# Substitutions in a minibinder against CCN3

The target was the IGFBP N-terminal domain of human CCN family member 3 (CCN3).

Target sequence: TQRCPPQCPGRCPATPPTCAPGVRAVLDGCSCCLVCARQRGESCSDLEPCDESSGLYCDRSADPSNQTGICTAV

Starting binder: GRKYRIKLVYLFNVEHKGRPVLVLMIVLEDVESGEEYVLLLIKPIESEKDAEEFKRVAKIVRKYAGKEIPKKMLKFLRKQAKKYELRSNLPLNQ

This is the structural model for those sequences.
């Protein structure tokens, strides 16, 4: 089971995230920080979510701890 | 207590788990130490009324951009934190 911590880990940057062209900023899965959405083939987690509006999901099937995954097309 | 200056105020329309949310990002500076804090107020967009109310809060906060904020403004931010999801390590209880 993936659970967000009761307090957000670390501090968010004091500036908006600068993302590569075509990459959108999103609120992370634990509502802690604005981050650049991960793209197809990139690693992901609750704090580093995939670009879900582009049809990607975080496929954690290869991680026995079920914490991290690879952004995969639906 | 502690005195804060608002350095920057950003309003974002971003996604959270594929759904649209508004995020008001307030960068605060402790006047004495210079330490910066990031305050996020978060509102899922369920209606245009929600977005308008949230944008009015942003307008109020932006009036203090670059300025030391009075205690009444700290009370206002605490009130907004009860209404909107607040994610921050800022000690607002003082």
């Amino acid at each position: 089971t993936q659970r967000c911590p009761p307090q957000c880990p670390g501090r968010c940057p004091a500036t908006p995230p600068t993302c590569a062209p075509g990459v959108r900023a999103v609120l992370d899965g634990c509502s802690c920080c604005l981050v650049c959405a991960r793209q197809r083939g990139e690693s992901c987690s609750d704090l580093e979510p995939c670009d879900e509006s582009s049809g990607l999901y975080c496929d954690r099937s290869a991680d026995p701890s079920n914490q991290t995954g690879i952004c995969t097309a639906v | 207590g502690r005195k804060y200056r608002i350095k920057l105020v950003y309003l974002f329309n971003v996604e959270h788990k594929g759904r649209p949310v508004l995020v008001l990002m307030i960068v605060l500076e402790d006047v004495e130490s210079g330490e910066e804090y990031v305050l996020l107020l978060i509102k899922p967009i369920e209606s245009e009324k929600d977005a308008e109310e949230f944008k009015r809060v942003a307008k109020i906060v932006r009036k203090y951009a670059g300025k030391e904020i009075p205690k009444k403004m700290l009370k206002f931010l605490r009130k907004q934190a009860k209404k909107y999801e607040l994610r921050s390590n800022l000690p607002l209880n003082q």

All structures and binding outcomes here are predictions from computer models, not measurements.

## The strands facing target residues 24–33

Round 1 tried E15->Q. Binder E15 formed a salt bridge with target R24 and hydrogen-bonded to S53, but sat near the like-charged D51. With this substitution, predicted binding held steady, and the starting design remained the parent. Q15 kept the backbone hydrogen bond to target L27, and losing both an attraction and a repulsion may have evened out.

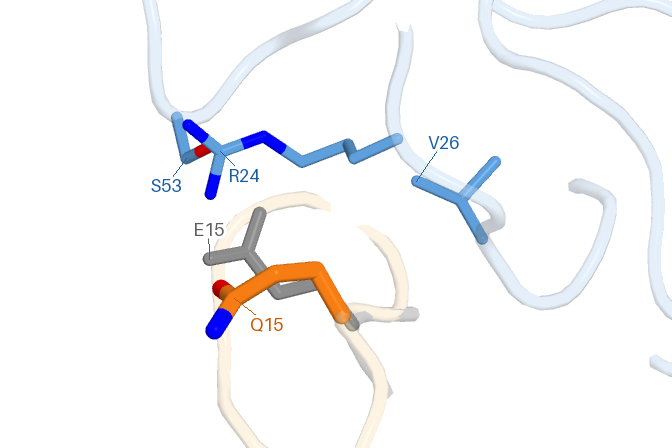
E15->Q, with the old side chain gray, the new one orange, and target R24, V26 and S53 blue. These views use one predicted model apiece and draw its polar contacts as dashes; a bond that most other predictions lack is treated as absent in the text.

Round 2 tried I42->T + E85->H. Binder I42 rested against target L27, while E85 grazed target S31. Binding was predicted to be poorer, and the pair was dropped. T42 still reached L27 and H85 stayed marginal. Threonine may be a poor partner for leucine, though neither substitution was tested alone.

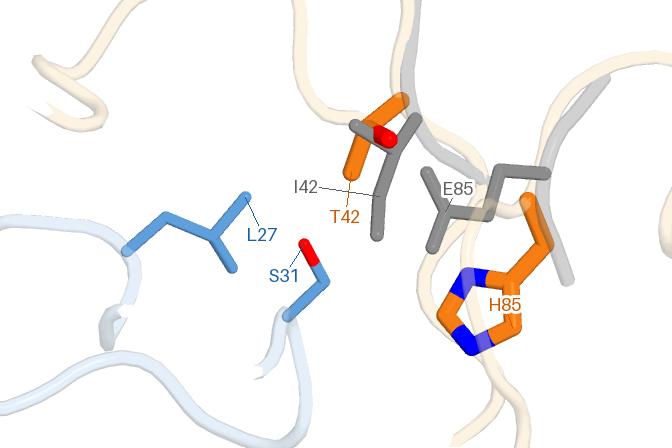
I42->T + E85->H beside target L27 and S31.

Round 3 tried L40->N, where the leucine only brushed target L27, C32 and C33. The computed outcome was an improvement, and this became the parent. N40 hydrogen-bonded to the backbone of target S31 and C32, probably satisfying polar groups that leucine could not.

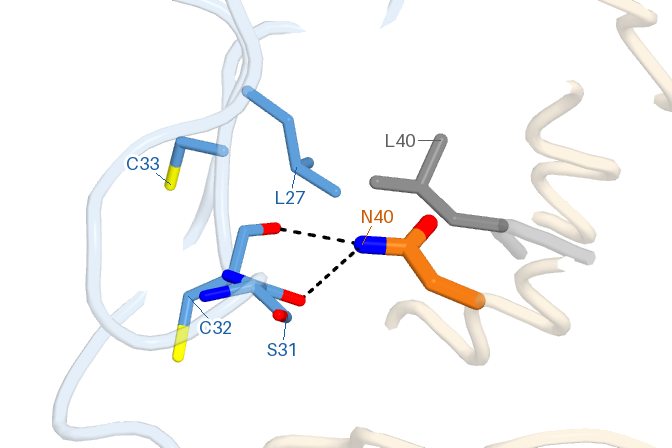
L40->N near target L27, S31, C32 and C33.

Round 4 repeated E15->Q on the new parent, where E15 also packed against its salt-bridge partner, target R24. The modelled grip was looser, so the parent stayed. Both R24 contacts and the hydrogen bond to target S53 disappeared, suggesting that glutamate was worth more in this background.

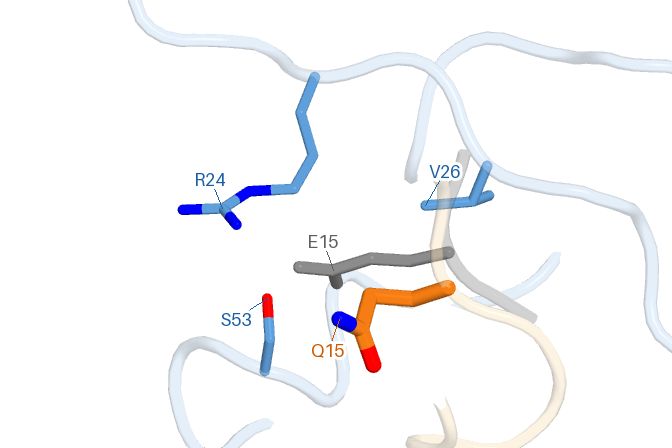
E15->Q near target R24, V26 and S53.

Round 5 tried E15->Q + H16->R. Next to E15 and its salt bridge, binder H16 touched target L27 and G29 and hydrogen-bonded to S31 and the D28 backbone. The pair seemed not to matter for predicted binding and was not kept. R16 retained the L27 and S31 contacts, and Q15 lay against target V26 and S53. Set beside round 4, arginine apparently offset the cost of glutamine.

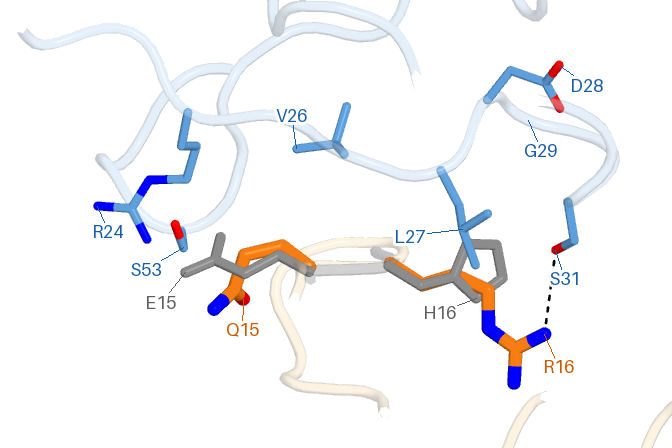
E15->Q + H16->R with target R24, V26, L27, S31 and S53.

## The target's N-terminal stretch and neighboring loops

Round 6 tried H16->M + R87->I. Both old residues contacted target S31, and R87 also lay against C8 and hydrogen-bonded to the target backbone at P5, P6 and C30. With this pair, predicted binding weakened sharply, and it was discarded. No reliable bound structure emerged. Losing hydrogen-bonding side chains at both sites is a plausible cause.

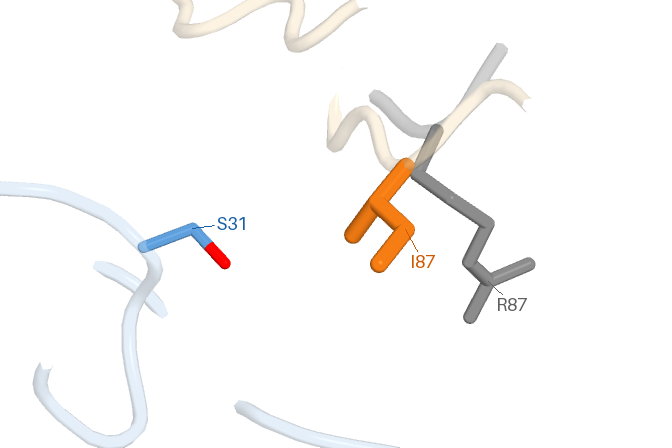
R87->I near target S31, with the old binder superimposed on the new pose.

Round 7 tried Y64->F + G66->K + N89->Y. Only N89 had steady target contacts, touching C8 and hydrogen-bonding with Q7 and G10. Binding was expected to be poorer, so the parent stood. Y89 spread across target C8, G10, R11, C12 and C33, but that added packing does not explain a loss.

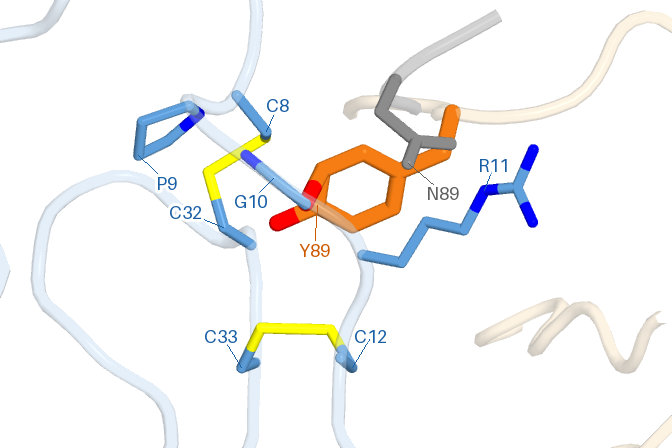
N89->Y among target C8, G10, R11, C12 and C33.

Round 8 tried Y10->N + E36->L. Binder Y10 skimmed target A14 and T15, and the E36 backbone hydrogen-bonded to target R11. The predicted result was a loss, and neither was kept. N10 gained a hydrogen bond to the A14 backbone, while L36 scarcely reached R11. Removing an acid near that arginine may have contributed.

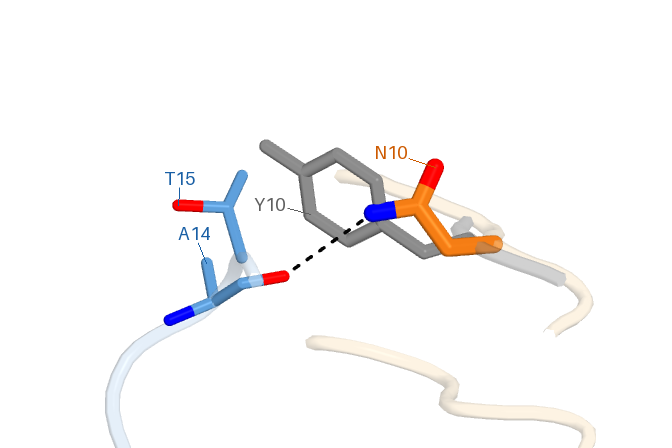
Y10->N beside target A14 and T15.

Round 9 tried S88->L, at a serine whose backbone paired with that of target C8. The modelled grip was no tighter or looser, and serine stayed. L88 lost the pairing, but new contacts elsewhere, including binder V21 against target L27, may have compensated.

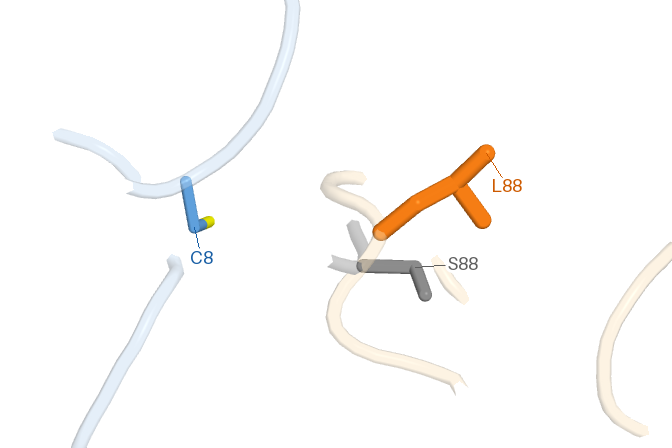
S88->L beside target C8.

Round 10 tried N89->Y alone, replacing the asparagine that met target Q7, C8 and G10. It seemed to make no difference to computed binding and was not adopted. This time Y89 only grazed target G10 and R11. The loss in round 7 therefore probably involved the other substitutions, alone or together with the tyrosine.

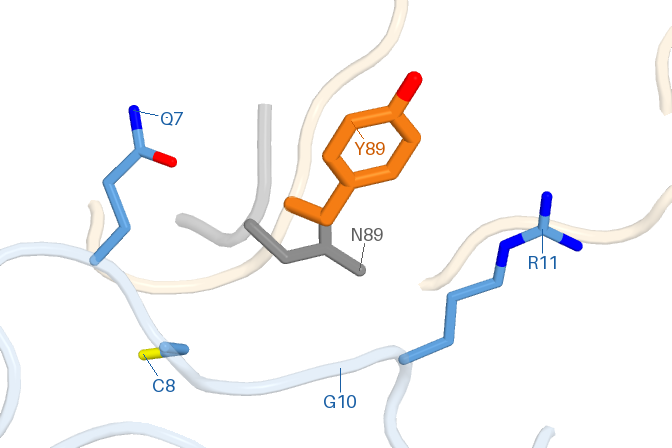
N89->Y near target Q7, C8, G10 and R11.

## The binder's first strand and its surroundings

Round 11 tried H16->T + G18->R + E85->H. Binder H16 contacted target L27–G29 and S31, G18 lay at the fringe of target E52 and S53, and E85 hydrogen-bonded to target S31. With these substitutions, predicted binding fell steeply, and all were dropped. The binder could not be placed with confidence, leaving the cause uncertain, although round 6 had also replaced H16.

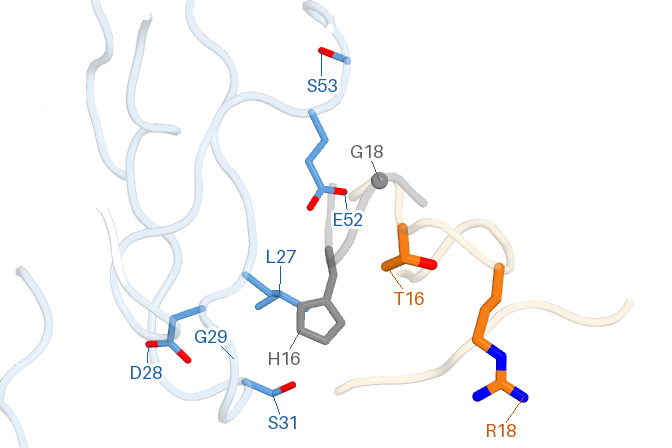
H16->T + G18->R with target L27, G29, S31, E52 and S53.

Round 12 tried F12->L + E15->Q + L90->F. Binder F12 covered target P16 and L34, E15 paired with target R24, and the L90 backbone hydrogen-bonded to target Q7. Binding was predicted to be better, and all three entered the parent. L12 touched only P16, and F90 had no lasting contact. Q15 packed against target R24 and V26 and paired backbones with A25 as well as L27. A smaller residue 12 may have let the strands pair further, though no single substitution can be credited.

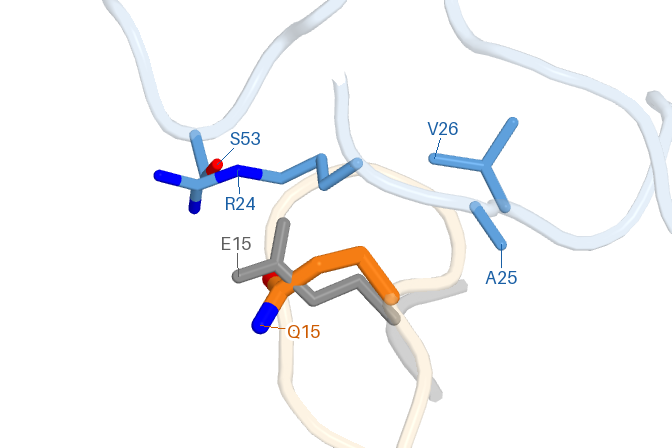
E15->Q alongside target R24, A25, V26 and S53.

Round 13 tried Y10->N + Q15->E + V27->T. These residues lay against target P16, R24/V26 and A14, respectively. The computed outcome was a slight loss, leaving the parent unchanged. N10 still touched P16, T27 hydrogen-bonded to the A14 backbone, and E15 regained the R24 salt bridge along with its proximity to target D51. The new polar contacts perhaps did not repay the cost of shedding water.

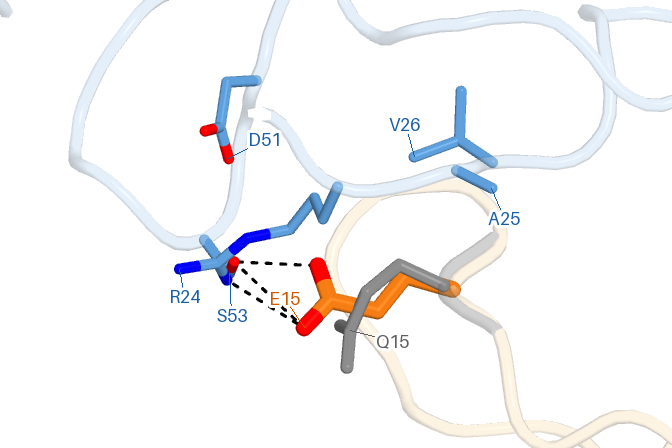
Q15->E with target R24, A25, V26, D51 and S53.

Round 14 tried E35->W + N40->M. Binder E35 formed a salt bridge with target R11, and N40 hydrogen-bonded to the target C32 backbone. The predicted grip was far looser, and the pair was rejected. W35 leaned on R11, while M40 made only glancing contacts. Both polar interactions were gone, and round 3 suggests that losing asparagine was part of the cost.

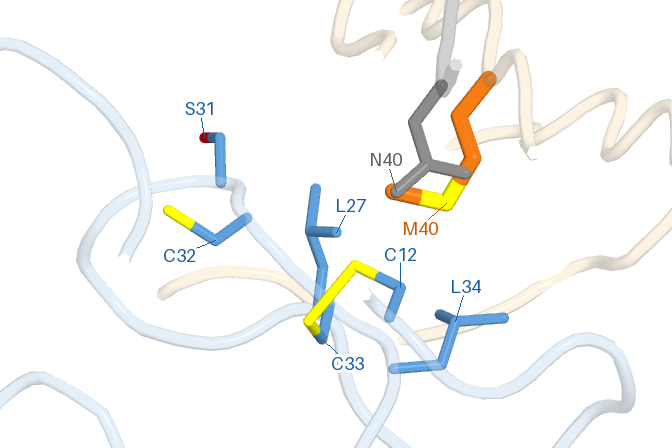
N40->M amid target C12, L27 and S31–L34.

Round 15 tried L12->F + I42->T, at residues touching target P16 and L27, respectively. The pair seemed to hurt predicted binding badly and was not kept. F12 regained target L34 and T42 still met L27, but binder V14 and Q15 lost their contacts with target A25. This fits the idea that phenylalanine hinders strand pairing, although threonine was also present in the round 2 loss.

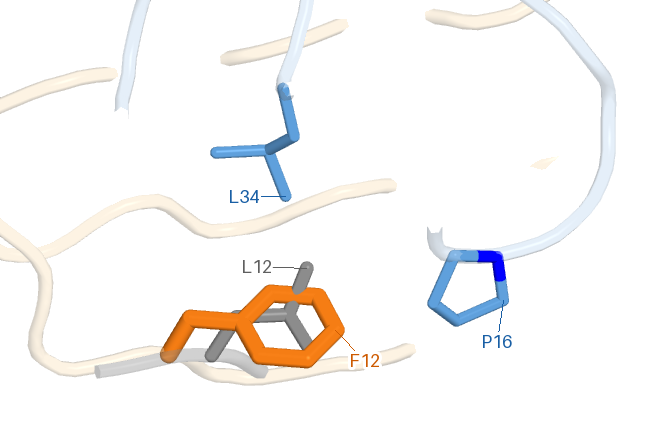
L12->F near target P16 and L34.

Round 16 tried H16->R + K17->R. Binder H16 touched target L27 and hydrogen-bonded to S31, while K17 brushed target G29 and E52. With both arginines, predicted binding improved, giving a new parent. R16 kept the histidine's contacts and R17 remained peripheral, so the contacts do not explain the gain.

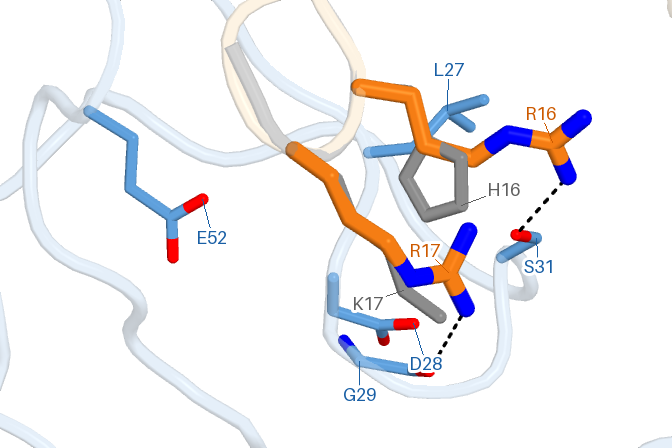
H16->R + K17->R with target L27, D28, G29, S31 and E52.

## The helix and loop outside the interface

Round 17 tried R62->M + I69->L, at binder positions without steady target contacts. Binding was expected to be comparable, and the parent was retained. Neither new residue engaged the target, which probably explains the result.

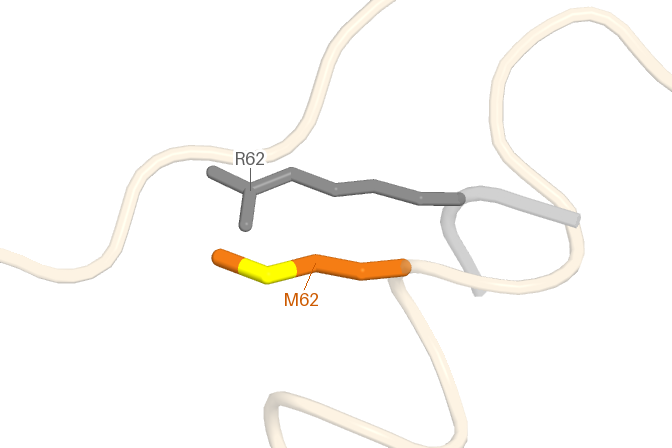
R62->M, with no target residue close enough to show.

## What the target wants from a binder

The best design came from round 16 and was predicted to bind far better than the start. It carried F12->L + E15->Q + H16->R + K17->R + L40->N + L90->F.

Final binder: GRKYRIKLVYLLNVQRRGRPVLVLMIVLEDVESGEEYVLNLIKPIESEKDAEEFKRVAKIVRKYAGKEIPKKMLKFLRKQAKKYELRSNFPLNQ

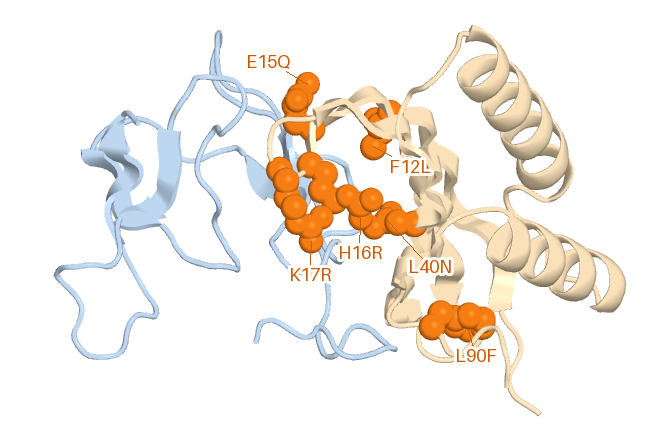
The final complex, with the target pale blue, the binder pale orange and the substituted side chains as orange spheres.

The predictions favored hydrogen bonds to the target's backbone. The clearest case was a short amide at binder position 40, facing target C32. Binder Q15 paired backbones with target A25 and L27, while binder R87, S88 and N89 held the target's N-terminal stretch. Glutamine at 15 depended on context, and was favored in combination with L12 and F90.

Around these bonds, the favored design used nonpolar packing: binder V23 and I42 on target L27, V14 on target A25 and L34, and Y10, L12, M25 and V27 over target A14–P16. Binder position 16 suited histidine or arginine, each able to lie against target L27 while hydrogen-bonding to S31.

The predictions argued against threonine at 42, hydrophobic residues at 40, methionine or threonine at 16, and isoleucine at 87, though most of those warnings came from combined substitutions. Extra bulk alone at 88 or 89 brought no predicted gain.